User: What is the target, and where does the binder sit on it?

Model: The target is the FAD assembly factor SdhE from a gammaproteobacterium. The modelled site is mostly helical, with some loop residues, and mixes charged and hydrophobic side chains. Computed predictions, not measurements, supply every structure and outcome here.

User: The target sequence is: MCPMTDVDKNKLRWRSRRGLLELDLLLVNFVDDGFDELSPNQQGHYRRLLEEEDPDLLSWFSRSTVAEDPDFQALVEHILLRVQP

The starting binder, a nanobody numbered sequentially along its chain, is: DVQLVESGGGLVQAGGSLRLSCAASGFTISDAVMYWGRQAPGKGREWVSGINAGGNRTAYASSVKGRFTISRDNAKNTLYLQMNNLKPEDTALYYCVKYSRSGYYGYYGSKSKNYWGQGTQVTVSS

Co-folded model of the target and the binder:
């Protein structure tokens, strides 16, 4: 699979910035270091995840709630593994 | 030098089980985030399952959750993937990955360096 283009990655990085420090660190780092390791289908799930509201994203990534969509929850868990001891 | 050597693949009928092993050398697996990935013929790579450095958190792609279990044995420096209820769509080359980060995490342009194994083939017949 060819890597995402620089233009597409910059757009995805921009969409991943939520203006919330903790979320920004997680999501922008994931775009830089982990997104290309996903299948096209999983990449689509990430693009859909970014359409969710910031309070929901924060709640999932802080582990306060679990996302009902199993594809979203799998991504949340994957992203959190990269940064937690 | 970091090396990852996968084994345990093979031909199995649908509904069967396999356990993959990834023998690691050149680092201590309890210091690293590790993944299993797979690549089916003619398709892109797919992240399958990961385990954090502490070993107390695991994650799974939704397509395998409930069927696959990631684990490790720190004394043997070995990562495992237990695969149950295998399906033909699980047919792929399975590889383990050591994820590395250097510098500040994330924003300051640090580059991670992933180390990949050669892979072990899993073929699930219908």
């Amino acid at each position: 699979m060819c890597p995402m283009t620089d233009v597409d990655k910059n757009k995805l990085r921009w969409r991943s910035r939520r203006g919330l420090l903790e979320l920004d660190l997680l999501l922008v780092n994931f775009v830089d270091d982990g997104f290309d390791e996903l299948s096209p289908n999983q990449q689509g799930h990430y693009r859909r995840l970014l359409e969710e509201e910031d309070p929901d994203l924060l709640s999932w990534f802080s582990r306060s709630t679990v996302a009902e969509d199993p594809d979203f929850q799998a991504l949340v868990e994957h992203i959190l593994l990269r940064v937690q001891p | 030098d970091v090396q990852l050597v996968e084994s345990g693949g093979g031909l199995v009928q649908a509904g069967g089980s396999l356990r993959l092993s990834c023998a690691a050398s050149g680092f201590t697996i309890s210091d690293a985030v590790m993944y299993w990935g797979r690549q089916a013929p003619g398709k892109g790579r797919e992240w399958v399952s990961g385990i954090n450095a502490g070993g107390n958190r695991t994650a799974y792609a939704s397509s395998v959750k409930g069927r696959f279990t990631i684990s490790r044995d720190n004394a043997k420096n070995t990562l495992y993937l237990q695969m149950n209820n295998l399906k033909p769509e699980d047919t792929a080359l399975y590889y383990c990955v050591k994820y590395s980060r250097s510098g500040y995490y994330g924003y300051y342009g640090s580059k991670s360096k992933n180390y990949w194994g050669q892979g072990t083939q899993v073929t699930v017949s219908s």

It is our first template, meaning the best design so far. In its CDR3, Arg101 forms a salt bridge with the target's Asp33 and lies near the target's Arg82. Does the R101S mutant show enhanced predicted affinity?

Model: Yes, enhanced, and it becomes the template. Ser101 makes no lasting contact with the target. Relieving repulsion from Arg82 may be worth more than the lost salt bridge.

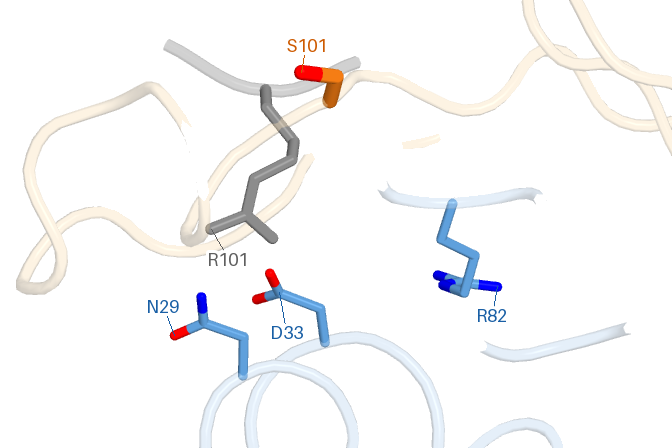
R101S near the target's Asn29, Asp33 and Arg82, with the old side chain gray, the new one orange and target residues blue. In every panel, a dashed line is a polar contact in that particular model; a bond that most other predictions lack is treated as absent in the text.

User: Ala59 in CDR2 rests against the target's Glu77, and Tyr105 in CDR3 grazes its Pro85. Are A59Y and Y105M together expected to increase affinity?

Model: No; a large decrease is expected, and the mutant has no reliable pose. Tyrosine may be too bulky for the space at 59, but either mutation could be responsible.

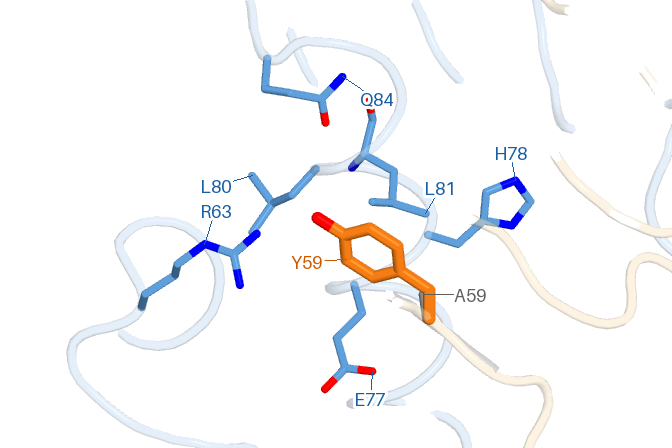
A59Y overlaid on the template's pose, near the target's Glu77, His78 and Leu81.

User: Arg57 in CDR2 lies against the target's Arg63, two positive charges side by side. What does R57V do to predicted affinity?

Model: Lowers it. Val57 meets the target's Leu81 and Gln84 instead. The binder's Val33 also gains contact with the target's Arg82, and its Trp47 gains a backbone hydrogen bond with the target's Glu37. These gains don't explain the decline; perhaps the long arginine's packing outweighs its charge penalty.

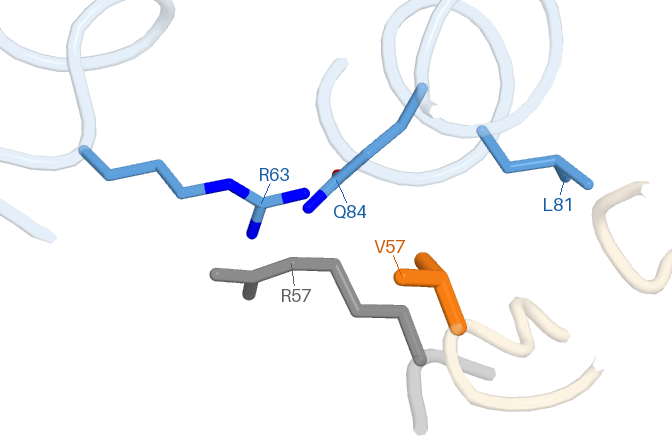
R57V with the target's Arg63, Leu81 and Gln84.

User: Ser112 in CDR3 only brushes the target's Asp33. Briefly: S112N and predicted binding?

Model: No real effect, so the template stays. Asn112 finds no consistent partner, suggesting that this exchange of small polar residues falls at the edge of the interface.

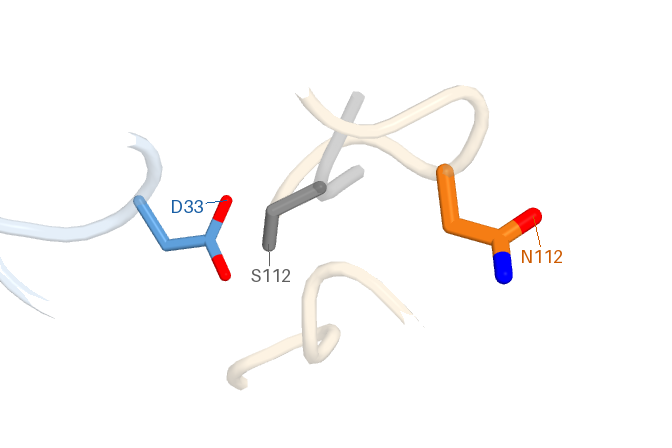
S112N beside the target's Asp33.

User: Arg57 leans on the target's Arg63, while Gly103 in CDR3 has no regular contact. Does the R57A, G103L mutant show enhanced predicted affinity?

Model: No, greatly diminished, with no dependable pose. Both replacements of Arg57 shorten the side chain and both mutants lose ground, so lost packing is plausible, though Leu103 could contribute here.

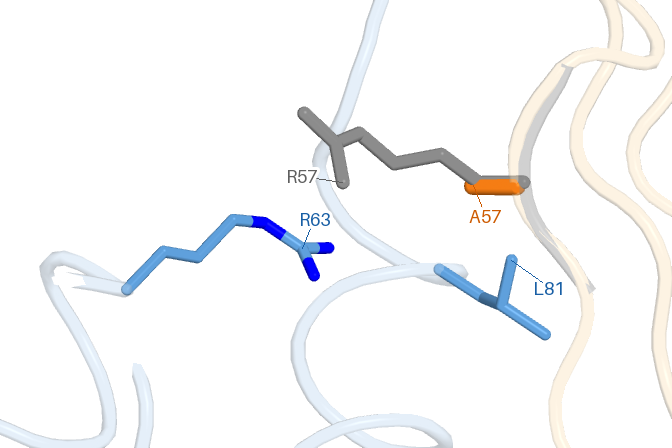
R57A overlaid on the template's pose, with the target's Arg63 and Leu81.

User: Tyr99 in CDR3 packs against the target's Arg82, and Gly103 remains free. Are Y99R and G103T expected to increase affinity?

Model: No; a decrease is expected. Arg99 forms a salt bridge with the target's Glu37 and a hydrogen bond to its Asp33 backbone, while Thr103 skims its Gln84. Arg99 also presses against the like-charged Arg82, which may cancel those gains.

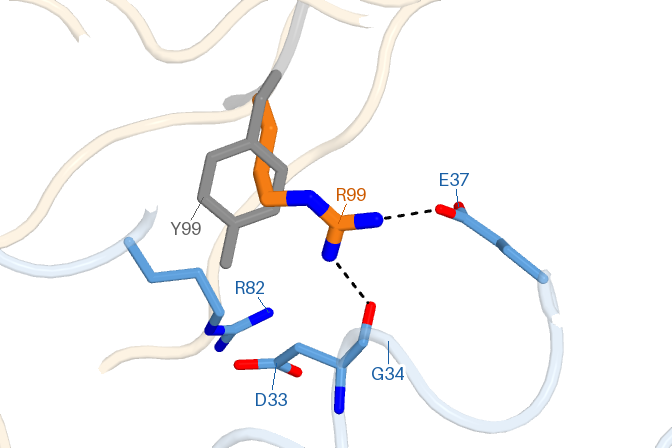
Y99R with the target's Asp33, Glu37 and Arg82.

User: Tyr35, by CDR1, hydrogen-bonds to the target's Glu37, and Thr58 in CDR2 lightly touches its Glu77 and Leu81. What do Y35F and T58F do to predicted affinity?

Model: Lower it sharply, and no convincing pose emerges. Phe35 lacks the hydroxyl for that hydrogen bond, and Phe58 adds considerable bulk. Either could be the cause.

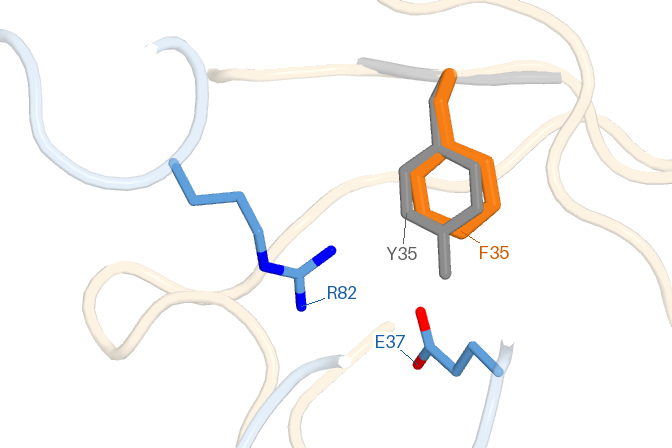
Y35F overlaid on the template's pose, near the target's Glu37 and Arg82.

User: Ala59 sits against the target's Glu77, and Tyr99 against its Arg82. Briefly: A59Y plus Y99K, and predicted binding?

Model: Impairs it severely, leaving the pose uncertain. Both mutants containing Tyr59 behave this way, which casts suspicion on bulk at 59 without isolating it.

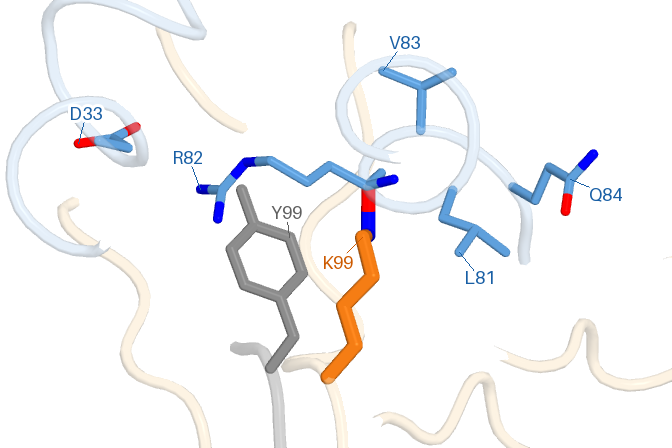
Y99K with the target's Asp33, Leu81 and Arg82.

User: Now take Y99R alone, replacing the ring that rests on the target's Arg82. Does this mutant show enhanced predicted affinity?

Model: No, greatly diminished, and it has no reliable pose. Arginine seems a poor fit here, perhaps because its broad charged end crowds Arg82. The loss is milder with G103T alongside, hinting that a side chain at 103 helps in that setting.

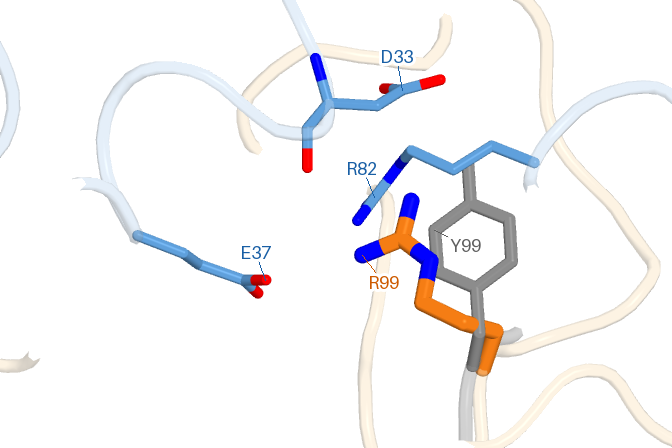
Y99R overlaid on the template's pose, with the target's Asp33, Glu37 and Arg82.

User: Asn52 in CDR2 contacts the target's Leu81, and Tyr105 grazes its Pro85. Are N52Q and Y105M expected to increase affinity?

Model: No; a large decrease is expected, without a trustworthy pose. The longer glutamine may fit badly against Leu81, but Met105 also appears in an earlier poor mutant, so the cause stays open.

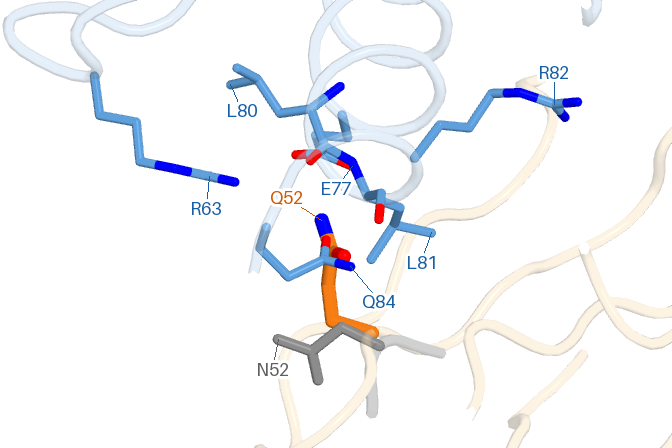
N52Q overlaid on the template's pose, near the target's Glu77, Leu81 and Gln84.

User: Tyr99 still rests on the target's Arg82, and Ser112 brushes its Asp33. What do Y99K and S112E do to predicted affinity?

Model: Raise it, and both join R101S in the template. Lys99 forms a salt bridge with the target's Glu37 and a hydrogen bond to its Asp33 backbone, though Arg82 remains close. Glu112 has no stable target contact.

Arginine can make the same bonds, so charge at 99 is not the whole story. Slimmer lysine may fit better, or Glu112 may offset the added positive charge. The pair shares the credit, and the result adds to the suspicion of A59Y in the earlier lysine mutant.

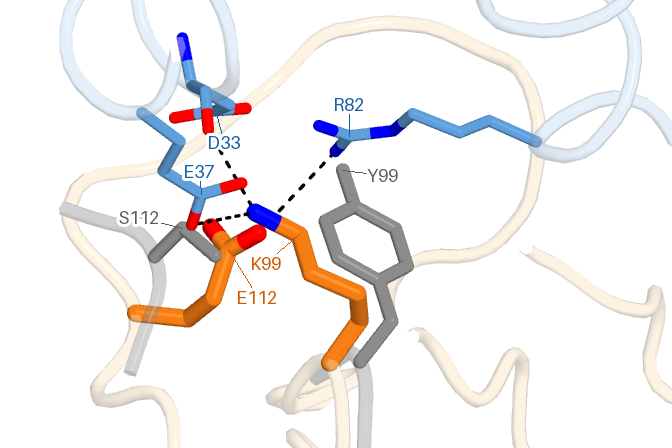
Y99K and S112E with the target's Asp33, Glu37 and Arg82.

User: Gly54 in CDR2 just reaches the target's Pro85, and Gly106 in CDR3 has no settled contact. Briefly: G54D plus G106E, and predicted binding?

Model: Impairs it heavily. Asp54 packs against Pro85, and Glu106 finds no partner. The binder's Tyr107 gains contact with the target's Leu25, but its Tyr35 loses the target's Leu81. Replacing two glycines may restrict the loops, and the added negative charge may suit this acid-rich target poorly.

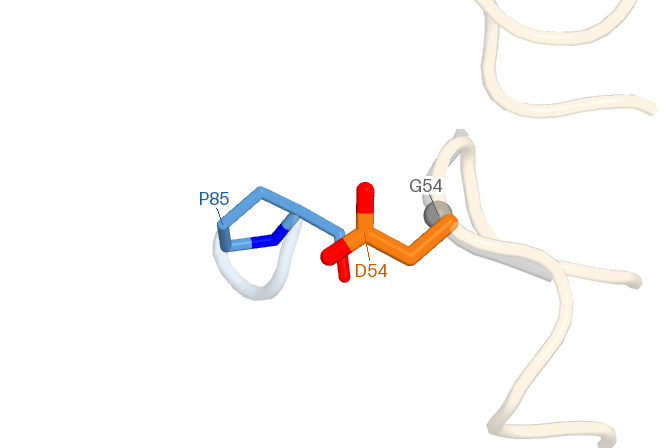
G54D beside the target's Pro85.

User: Neither Ser101 nor Gly103 holds a contact with the target. Does the S101I, G103L mutant show enhanced predicted affinity?

Model: Yes, enhanced, and both mutations enter the template. Leu103 packs against the target's Gln84, while Ile101 stays out of regular contact. The added packing may help, and isoleucine might shape the loop, but neither is tested alone. Leu103 is evidently tolerated here, which points toward R57A in their earlier pairing, albeit on a different template.

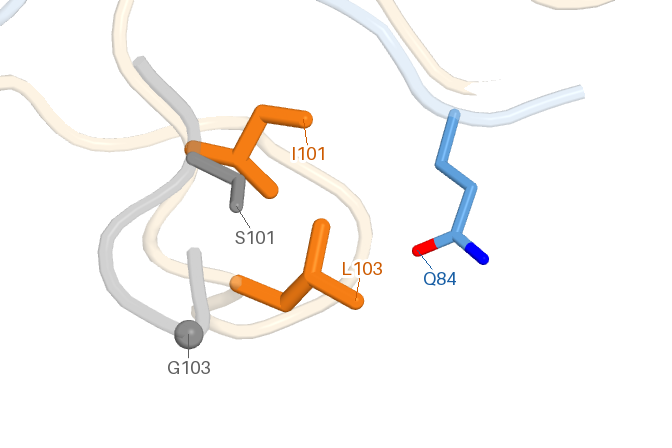
G103L and S101I near the target's Gln84, with the previous binder overlaid on the mutant's pose.

User: In this template, Tyr108 in CDR3 packs against the target's Arg82, and their backbones share a hydrogen bond. Is Y108D expected to increase affinity?

Model: No; a large decrease is expected. The pose shifts, and Asp108 keeps no consistent contact. An acid near an arginine sounds attractive, but the broad ring probably supplies packing that holds the backbones together, which a short aspartate cannot do.

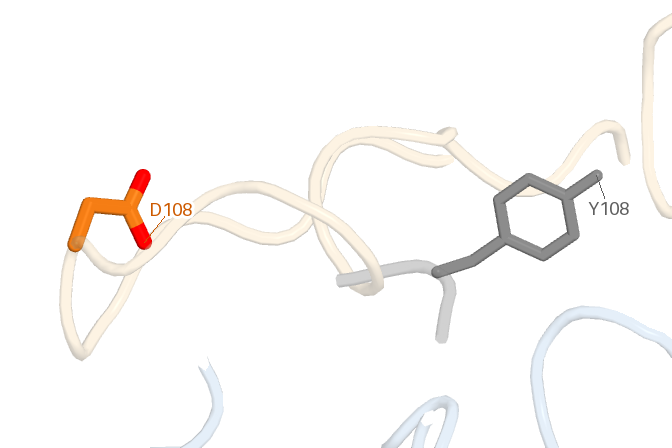
Y108D, with the previous binder overlaid on the mutant's pose and no target residue near enough to draw.

User: Lys99 now forms salt bridges with the target's Asp33 and Glu37, bonds to the Asp33 backbone and touches Arg82. Tyr108 also holds Arg82. What do K99W and Y108D do to predicted affinity?

Model: Lower it steeply, with no credible pose. Tryptophan cannot form those salt bridges, but Y108D alone already causes a large loss, so this says little about Trp99 itself.

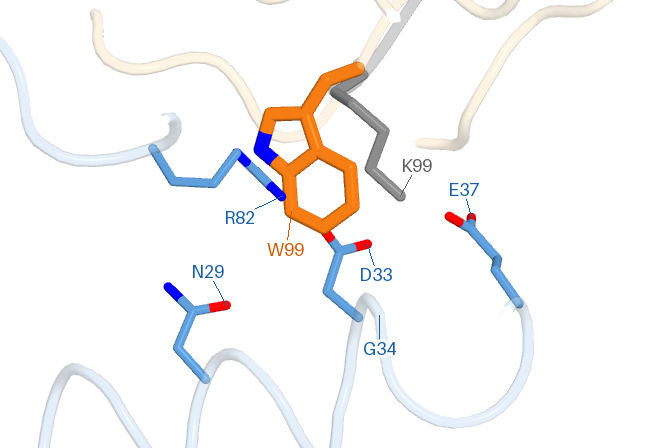
K99W overlaid on the template's pose, with the target's Asp33, Glu37 and Arg82.

User: In CDR3, Tyr107 covers the target's Leu25, Leu26 and Val83, and the Gly109 backbone hydrogen-bonds with its Arg82. Briefly: Y107V plus G109Q, and predicted binding?

Model: No meaningful effect, and the template is unchanged. Val107 keeps only Leu25, and Gln109 lightly touches the target's Asn29. Fewer contacts don't explain an even result, though a smaller hydrophobic residue may be enough on this patch.

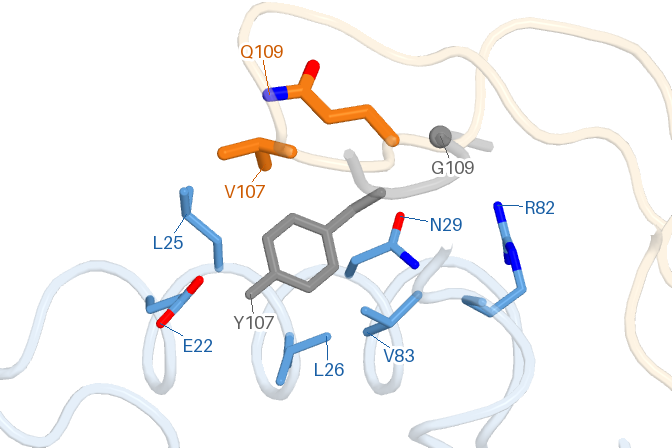
Y107V and G109Q with the target's Leu25, Leu26, Asn29, Arg82 and Val83.

User: Ser100 in CDR3 makes a backbone hydrogen bond with the target's Arg82, and Tyr107 covers the same hydrophobic patch. Does the S100D, Y107T mutant show enhanced predicted affinity?

Model: No, greatly diminished. Neither new residue holds a contact, and the pose moves. The binder's Tyr35 loses the target's His78 and Leu81, and its Asn52 loses Leu81 too. Threonine resembles valine in size, so its polarity may be the problem, or Asp100 may disturb the loop.

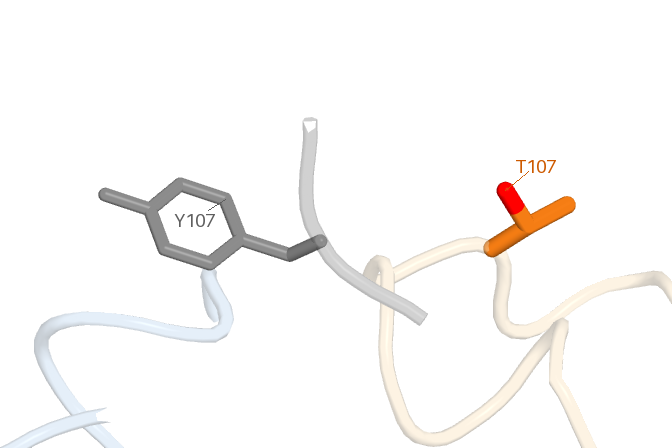
Y107T, with the previous binder overlaid on the mutant's pose and no target residue near enough to draw.

User: Which design comes out best overall?

Model: The one carrying Y99K, R101I (by way of serine), G103L and S112E. Its predicted binding is far better than the starting design's, and its interface is modelled with confidence.

Its sequence is: DVQLVESGGGLVQAGGSLRLSCAASGFTISDAVMYWGRQAPGKGREWVSGINAGGNRTAYASSVKGRFTISRDNAKNTLYLQMNNLKPEDTALYYCVKKSISLYYGYYGSKEKNYWGQGTQVTVSS

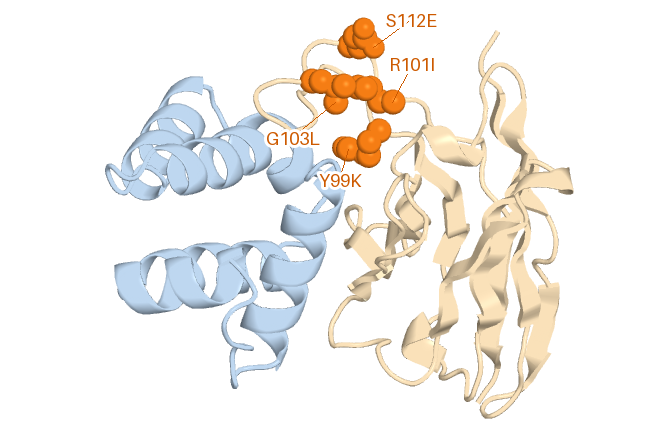
The final complex, with the target pale blue, the binder pale orange and side chains that differ from the start as orange spheres.

User: What does this target want from a binder?

Model: The predictions favor a CDR3 that embraces the target's Arg82, with backbone hydrogen bonds from binder positions 100, 108 and 109 and a tyrosine ring at 108. They favor a hydrophobic side chain at 107 for the target's Leu25, Leu26 and Val83. Lysine at 99, paired with Glu112, reaches the target's Asp33 and Glu37, while leucine at 103, paired with Ile101, covers its Gln84.

Elsewhere, the binder's Val33, Tyr35, Asn52 and Ala59 surround the target's Leu81, and Arg57 appears worth keeping against its Arg63. Framework residues, all left unmutated, add contacts: Arg45 and Glu46 with the target's Ser39, Trp47 with its Gln42 and His78, Ser62 with its Asp71, and Lys65 with its Glu77.

The predictions disfavor arginine at 99 or 101, aspartate at 108 and a short side chain at 57. Evidence from paired mutations also urges caution with bulk at 59, methionine at 105, acids at 54, 100 or 106, and a polar residue at 107. Around Arg82 especially, the favored designs preserve packing and backbone bonds, and charge matching alone is a poor guide.